# Shaping a nanobody against the toxin RelE

The target is the addiction module toxin RelE, from candidate phyla bacteria.

Target sequence: MKFIYTKGFQKSFEKLSPKQQSQVENTLKKFALDPLNIMLKNHALHGKLTGFRAIKAANDLRIVFREEQGYIFVVLINVGTHNQIY

Starting nanobody sequence: EVQLLESGGGLVQAGDSLRLSCAASGRTSRIKTMGWFRQAPGKEREFVAAIFLSDGITYYADSVKGRFTISRDNAKNTVYLQMNSLKPEDTAIYYCAASSLRVSDSYDEETGYAYWGQGTQVTVSS

In silico complex, binder last:
Amino acid sequence: MKFIYTKGFQKSFEKLSPKQQSQVENTLKKFALDPLNIMLKNHALHGKLTGFRAIKAANDLRIVFREEQGYIFVVLINVGTHNQIY
Amino acid sequence: EVQLLESGGGLVQAGDSLRLSCAASGRTSRIKTMGWFRQAPGKEREFVAAIFLSDGITYYADSVKGRFTISRDNAKNTVYLQMNSLKPEDTAIYYCAASSLRVSDSYDEETGYAYWGQGTQVTVSS
Repeated sequence: MKFIYTKGFQKSFEKLSPKQQSQVENTLKKFALDPLNIMLKNHALHGKLTGFRAIKAANDLRIVFREEQGYIFVVLINVGTHNQIY
Repeated sequence: EVQLLESGGGLVQAGDSLRLSCAASGRTSRIKTMGWFRQAPGKEREFVAAIFLSDGITYYADSVKGRFTISRDNAKNTVYLQMNSLKPEDTAIYYCAASSLRVSDSYDEETGYAYWGQGTQVTVSS
């Protein structure tokens, strides 16, 4: 699995606290090992976010992405709390 | 926004040394990884070296190990690439890159970096 760190994702990541940043990086490690790990709550998004998916990094912290070629490439779109994302 | 400015490129002879600098400006306090990539004429851009700014851990492409050294000056928001024993195959445009993530498993992929400089030319004549 290869991550593509979009500029938008990196800008949103920069706004997170140090604790939240660690939670996101740890979540991405778990995601790279098994993108379908049930603890990640990997699910499709709907509405204006149709075509994207999300995984859970912490209770109120989500990573928005698009997968390509069966998770060979993962484009990281955004990260933030429920209110920041939805 | 983060801006990266490379300097120190030039024309040298095989066996010479050269030191590249990359100065970061803007919102630099969030940058965790900086690296160097290079693109030779007619080739894809390739990884050269990376450094994690928090602990100074470094990584190198096999083709440059033992010859190149990446280092940092966090007070100046600058990284350096000391290039020793230069060879004609080191001829390329050298790009500085930065990421706000540690990217421990993607430090050698250009897709791990969102911020890029415009590049500095290094030419090594035989």

All structures and binding effects described here are computed predictions, and none has been measured.

## CDR3 across the target's strand and helix

Is the nanobody mutant S100A+L101R+E109Q better than the starting design, worse, or a tie?

Prediction: Far worse. In the binder's CDR3 loop, S100 hydrogen-bonds to target Q10, L101 rests against target Y5, F9, Q10 and F13, and E109 forms a salt bridge with target K2. The mutant cannot be placed reliably, perhaps because it puts a charge among aromatic rings while giving up a salt bridge. The starting design remains the template, the best design so far and the basis for the next mutant.

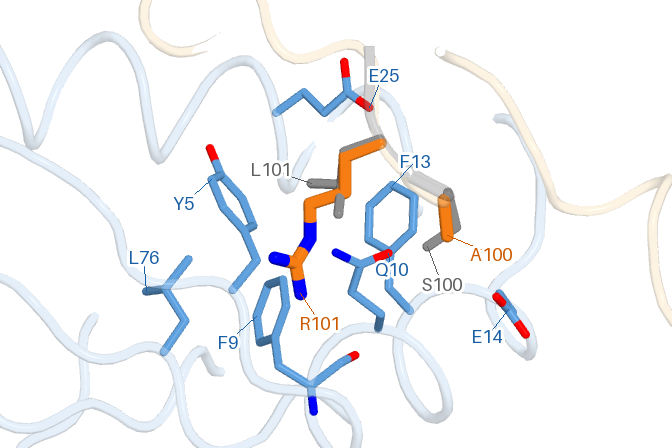
L101R+S100A is overlaid on the template's pose near target Y5, F9, Q10 and F13, with old side chains gray, new ones orange and target residues blue. Throughout, dashed lines are the polar contacts of just the one model drawn; the text counts only contacts that most of the models share.

After T111N+A114L, how well does the nanobody bind?

Prediction: Probably less well than before. Binder T111 lies against target I4 and pairs backbone to backbone with target Y5, while binder A114 touches target Q10. The mutant's position is uncertain, so neither substitution can be singled out.

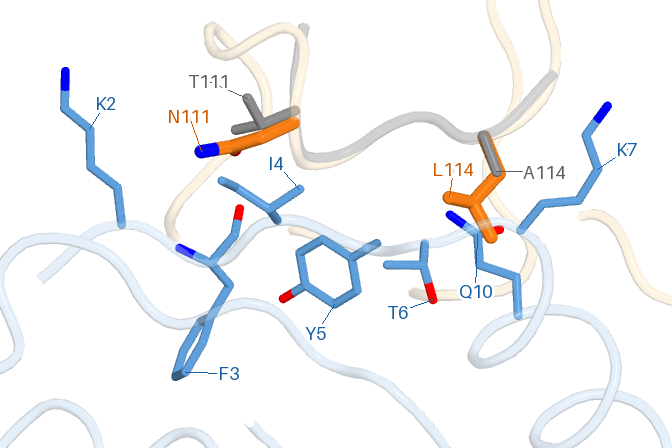
T111N+A114L is overlaid on the template's pose beside target I4, Y5, K7 and Q10.

T111N+G112A is claimed to bind better than the template. Do you agree?

Prediction: Agree, it binds better. Binder N111 keeps the contact with target I4, hydrogen-bonds to the backbone of target Y5, and uses its own backbone to bond with target Q10. Binder A112 settles against target Y5, which glycine only grazes. Binder R30 loses its bond to target L16, and binder A114 its packing against target Q10.

Since T111N also appears in the previous mutant, its partner seems to matter: alanine adds a methyl group and may stiffen the loop. This mutant becomes the template.

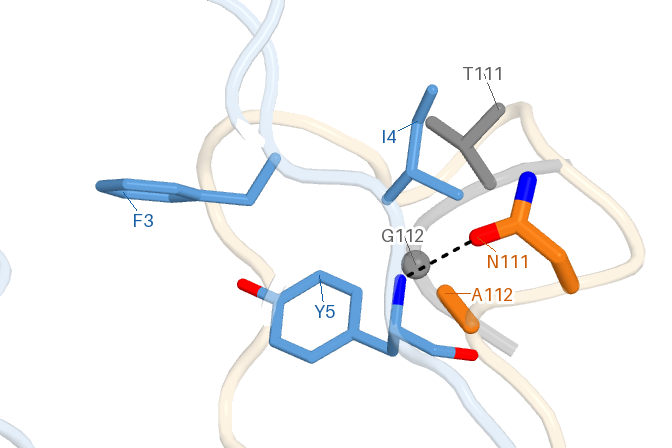
T111N+G112A is shown with target F3, I4 and Y5.

## Around target Y5 and E14

Would R30H+S99G+S100F bind more weakly than the template, or more strongly?

Prediction: Much more weakly, most likely. In the template, binder R30 forms a salt bridge and S100 a hydrogen bond with target E14, while binder S99 skims target Q10. No dependable complex emerges for the mutant. A mostly neutral histidine and a bulky phenylalanine are plausibly poor partners for the glutamate.

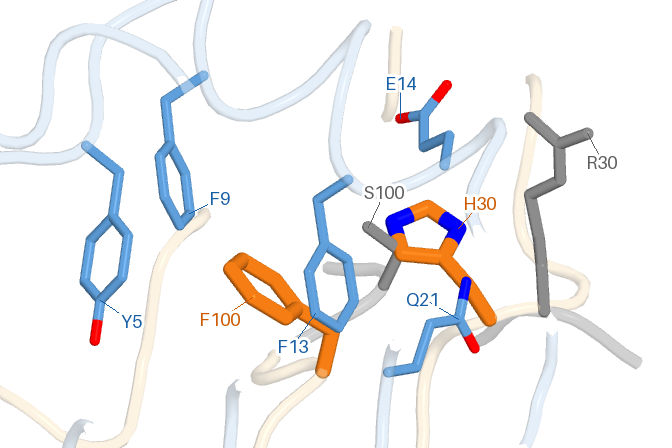
S100F+R30H is shown with target F13, E14 and Q21.

Relative to the template, would S106G+A112F+Y113S raise or lower binding?

Prediction: Lower it sharply. Binder S106 bonds to the backbone of target F3 and, like binder A112, lies against target Y5. Binder Y113 hardly reaches target Q10. Phenylalanine may crowd the space that alanine fills, and glycine may loosen the loop, but the mutant's geometry is too uncertain to tell.

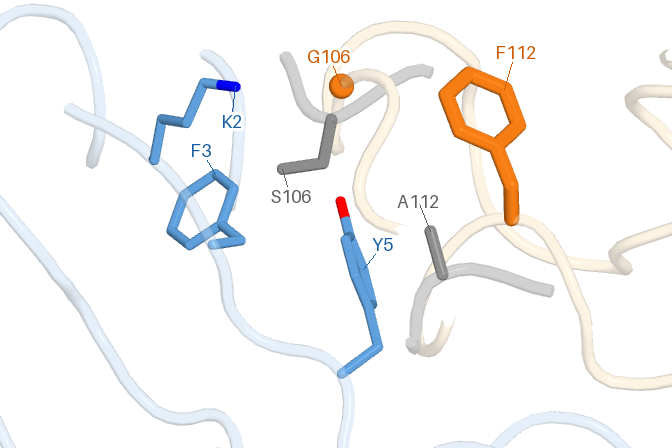
A112F+S106G is overlaid on the template's pose near target K2, F3 and Y5.

Which tag fits L101V+S106D+Y115G: better, worse or tie?

Prediction: Worse, by a wide margin. Binder L101 sits against target Y5 and F13, and binder Y115 both touches and hydrogen-bonds to target E14. Valine has less reach than leucine, glycine removes the tyrosine side chain entirely, and S106D puts a charge beside the target's strand. With no reliable placement for the mutant, these effects cannot be separated.

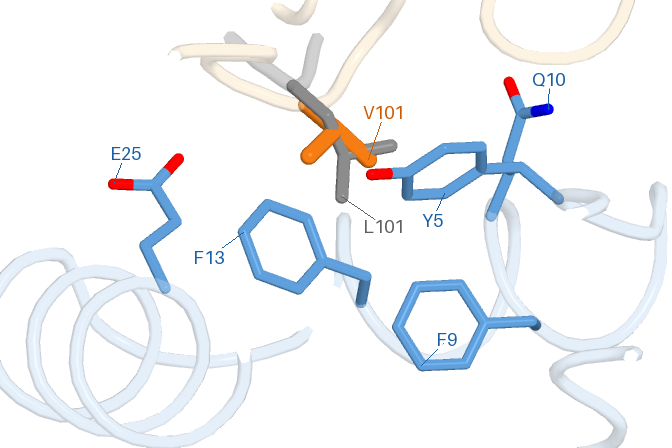
L101V is shown with target Y5, F9, Q10 and F13.

How well does the nanobody bind after S106Y+N111Q+Y113D?

Prediction: Probably far less well. Binder S106 and N111 hold the strand backbone at target F3 and Y5, respectively. Hydrogen bonds depend on distance and angle, so longer side chains may spoil them. The model finds no convincing arrangement, and replacing the ring of binder Y113 with a charge could also contribute.

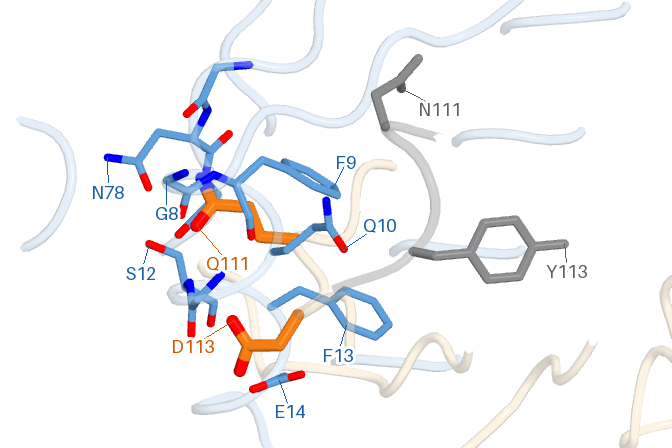
N111Q+Y113D is overlaid on the template's pose with target F9, Q10, K11 and E14.

Suppose someone claims that L101M+Y115F improves on the template. Agree or disagree?

Prediction: Disagree; it binds far worse. Both substitutions look mild, yet the mutant has no well-defined place on the target. Phenylalanine lacks the hydroxyl that binder Y115 offers target E14, and flexible methionine may fit target Y5 and F13 less snugly than leucine. Either could account for the drop.

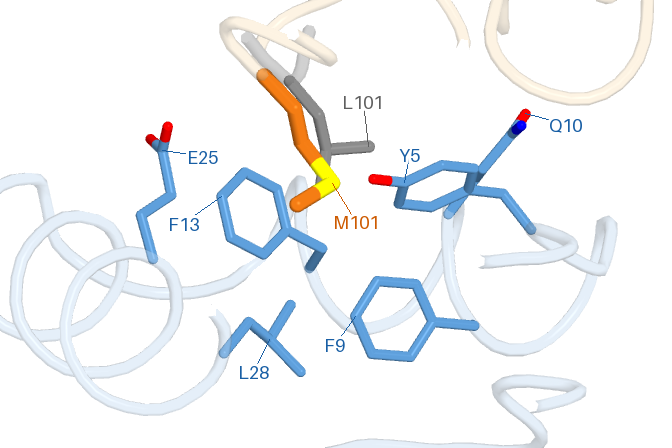
L101M is shown with target Y5, F9, F13 and L28.

## Along the strand from target K2 to Y5

Would D108E+N111V+Y113G bind more weakly or more strongly than the template?

Prediction: Far more weakly, most likely. Binder D108 forms a salt bridge with target K2, and glutamate keeps that charge on a longer arm. Valine cannot make the side-chain hydrogen bond of binder N111, and glycine at 113 may slacken the loop. These are inferences, since the mutant's contacts are unresolved.

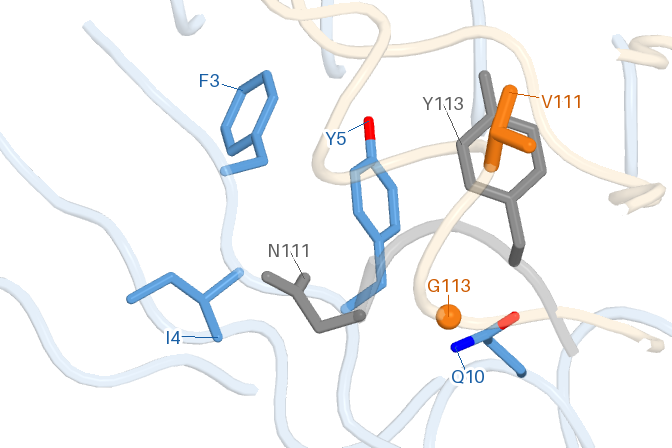
N111V+Y113G is overlaid on the template's pose beside target F3, I4, Y5 and Q10.

Should L101I+N111G+Y115I raise or lower binding compared with the template?

Prediction: Lower it, most likely. Binder I101 keeps target Y5 and F13 and adds target F9. However, binder G111 only brushes target Y5 and Q10, binder I115 makes no lasting contact where tyrosine holds target E14, and binder E109 loses its salt bridge to target K2. The extra hydrophobic contact apparently cannot repay these losses.

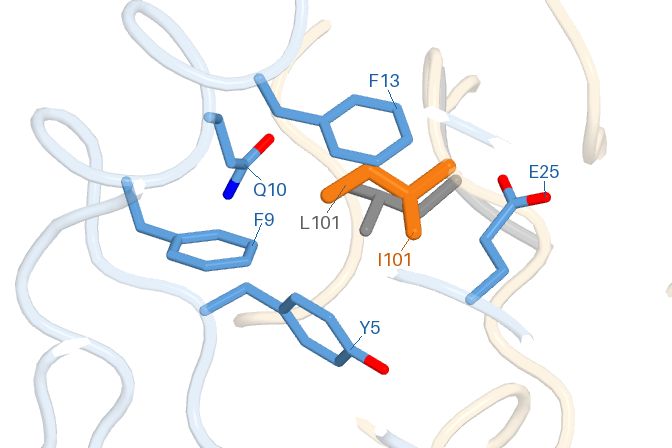
L101I is shown with target Y5, F9 and F13.

Is S99T+D105E+A112K better, worse or a tie?

Prediction: Much worse. Binder D105 hydrogen-bonds to target Y5 and the backbone of target F3, and binder A112 rests on that same tyrosine. Longer side chains may not fit there, while S99T adds a branch near target Q10. The modelled complex is too uncertain to confirm any crowding.

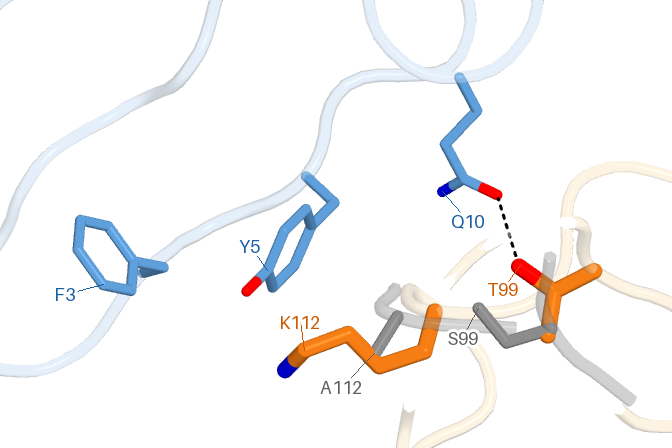
A112K+S99T is shown with target F3, Y5 and Q10.

## Facing the helix at target Q10 and E14

With K32T+S100Y+Y115L in place, how well does the nanobody bind?

Prediction: Probably much less well than before. Binder K32, in CDR1, forms a salt bridge with target E25, and binder S100 and Y115 both hydrogen-bond to target E14. The mutant finds no clear binding position. Threonine lacks the charge, leucine lacks the hydroxyl, and tyrosine may be too large for position 100.

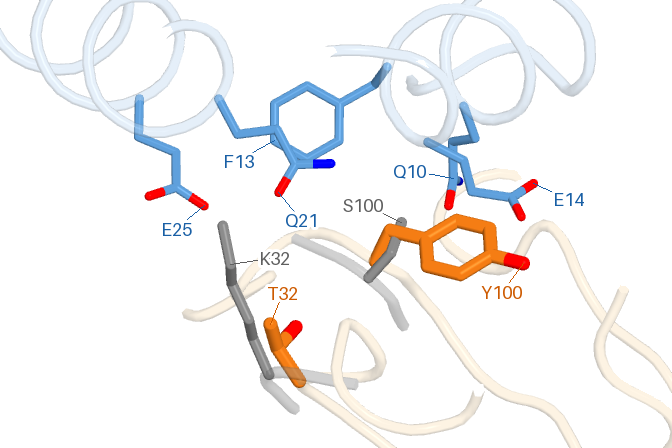
S100Y+K32T is shown with target F13, E14, Q21 and E25.

Would you agree that S99I+S100G+S106I is a better binder than the template?

Prediction: Disagree; it binds much worse. Three binder serines go at once: S99 near target Q10, S100 at target E14, and S106 at target F3 and Y5. Branched isoleucines may be hard to accommodate, though there is no trustworthy structure to show it.

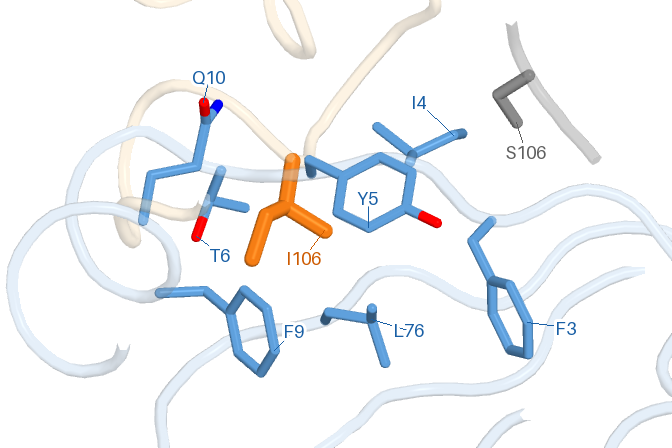
S106I is overlaid on the template's pose near target F3, I4 and Y5.

Would S100T+Y113L+Y115P hold the target more weakly, or more strongly?

Prediction: Much more weakly, most likely. Proline cannot reproduce the bond from binder Y115 to target E14, and it constrains the backbone. Threonine adds bulk beside the same glutamate, and leucine replaces a ring that only skims target Q10. The mutant's placement is unclear, so the proline is only a suspect.

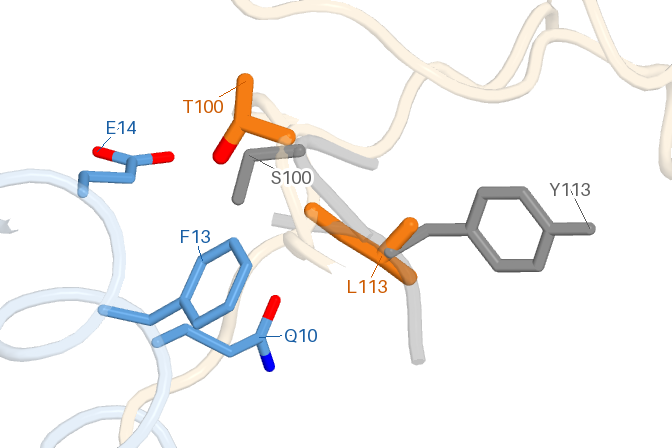
S100T+Y113L is overlaid on the template's pose with target Q10, F13 and E14.

Relative to the template, would S100A+S106D+A114L raise or lower binding?

Prediction: Raise it, most likely. Where alanine scarcely reaches target Q10, binder L114 lies against target K7 and Q10 and bonds to the latter through its backbone. Binder A100 still touches target E14, without serine's hydrogen bond. Binder D106 stays against target Y5 and bonds to it instead of the backbone of target F3. Elsewhere, binder R30 regains its bond to target L16, while binder V103 leaves target Y5.

Each of these substitutions appears earlier in a losing mutant, so a failed combination does not condemn its members. The leucine's added packing may help, but the gain belongs to the trio, which joins the template.

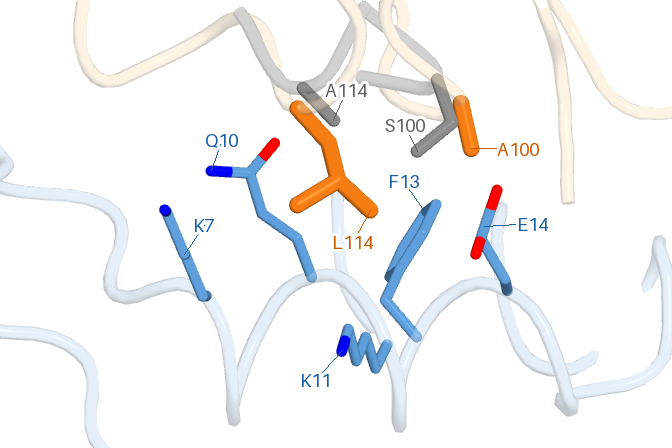
A114L+S100A is shown with target K7, Q10, F13 and E14.

How would you tag S99F+R102T+L114F: better, worse or tie?

Prediction: Far worse. Binder L114 fits against target K7 and Q10, and binder S99 borders the same glutamine, so two new rings may crowd the helix. Binder R102 bonds to target E25 through its backbone, which threonine could in principle still do. The mutant cannot be positioned well enough to check either idea.

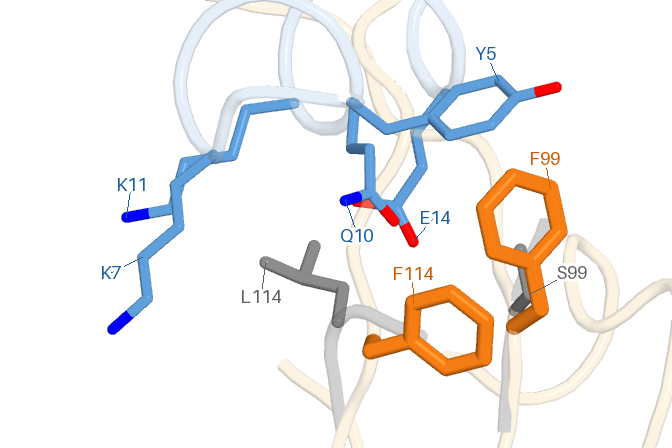
L114F+S99F is overlaid on the template's pose near target K7, Q10 and K11.

## The rim of the interface

After I31V+F52H+V103L, how well does the nanobody bind?

Prediction: Probably better than before. Binder positions 31 in CDR1 and 52 in CDR2 make no lasting target contact before or after. Binder L103 just grazes target Y5, where valine has no stable contact, and binder L101 loses its packing against target Q10. The contacts do not explain this gain. All three substitutions are carried forward.

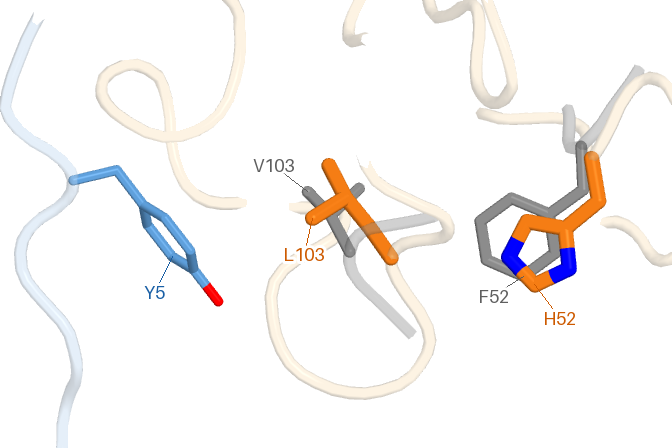
V103L+F52H is shown with target Y5.

## The whole interface

The best design overall carries I31V+F52H+S100A+V103L+S106D+T111N+G112A+A114L. It is predicted to bind far better than the starting design, and its interface is modelled with confidence.

Final sequence: EVQLLESGGGLVQAGDSLRLSCAASGRTSRVKTMGWFRQAPGKEREFVAAIHLSDGITYYADSVKGRFTISRDNAKNTVYLQMNSLKPEDTAIYYCAASALRLSDDYDEENAYLYWGQGTQVTVSS

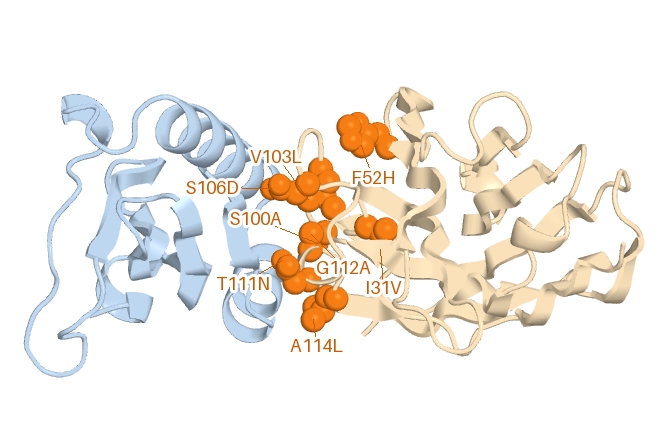
The final complex shows the target in pale blue and the binder in pale orange, with side chains that differ from the start as orange spheres.

The predictions favor a CDR3 that spans the target's first strand and the helix after it. At the strand, they favor short polar side chains at binder D106 and N111 to hydrogen-bond with target Y5, a small A112 against that tyrosine, and an acidic E109 opposite target K2.

At the helix, they favor a small binder A100 beside target F13 and E14, leucine at 101 against target Y5 and F13, leucine at 114 against target K7 and Q10, and tyrosine at 115 to bond with target E14. In CDR1, basic binder R30 bonds to the backbone of target E14 and L16, while binder K32 reaches target Q21 and E25. The backbone of binder R102 also holds target E25.

The predictions disfavor combinations that put aromatic rings at binder positions 100, 106 or 114, put large side chains at 112, or replace S99, L101, Y113 or Y115. Every mutant changes several residues together, so these preferences are inferred from combinations and may shift with the neighboring sequence.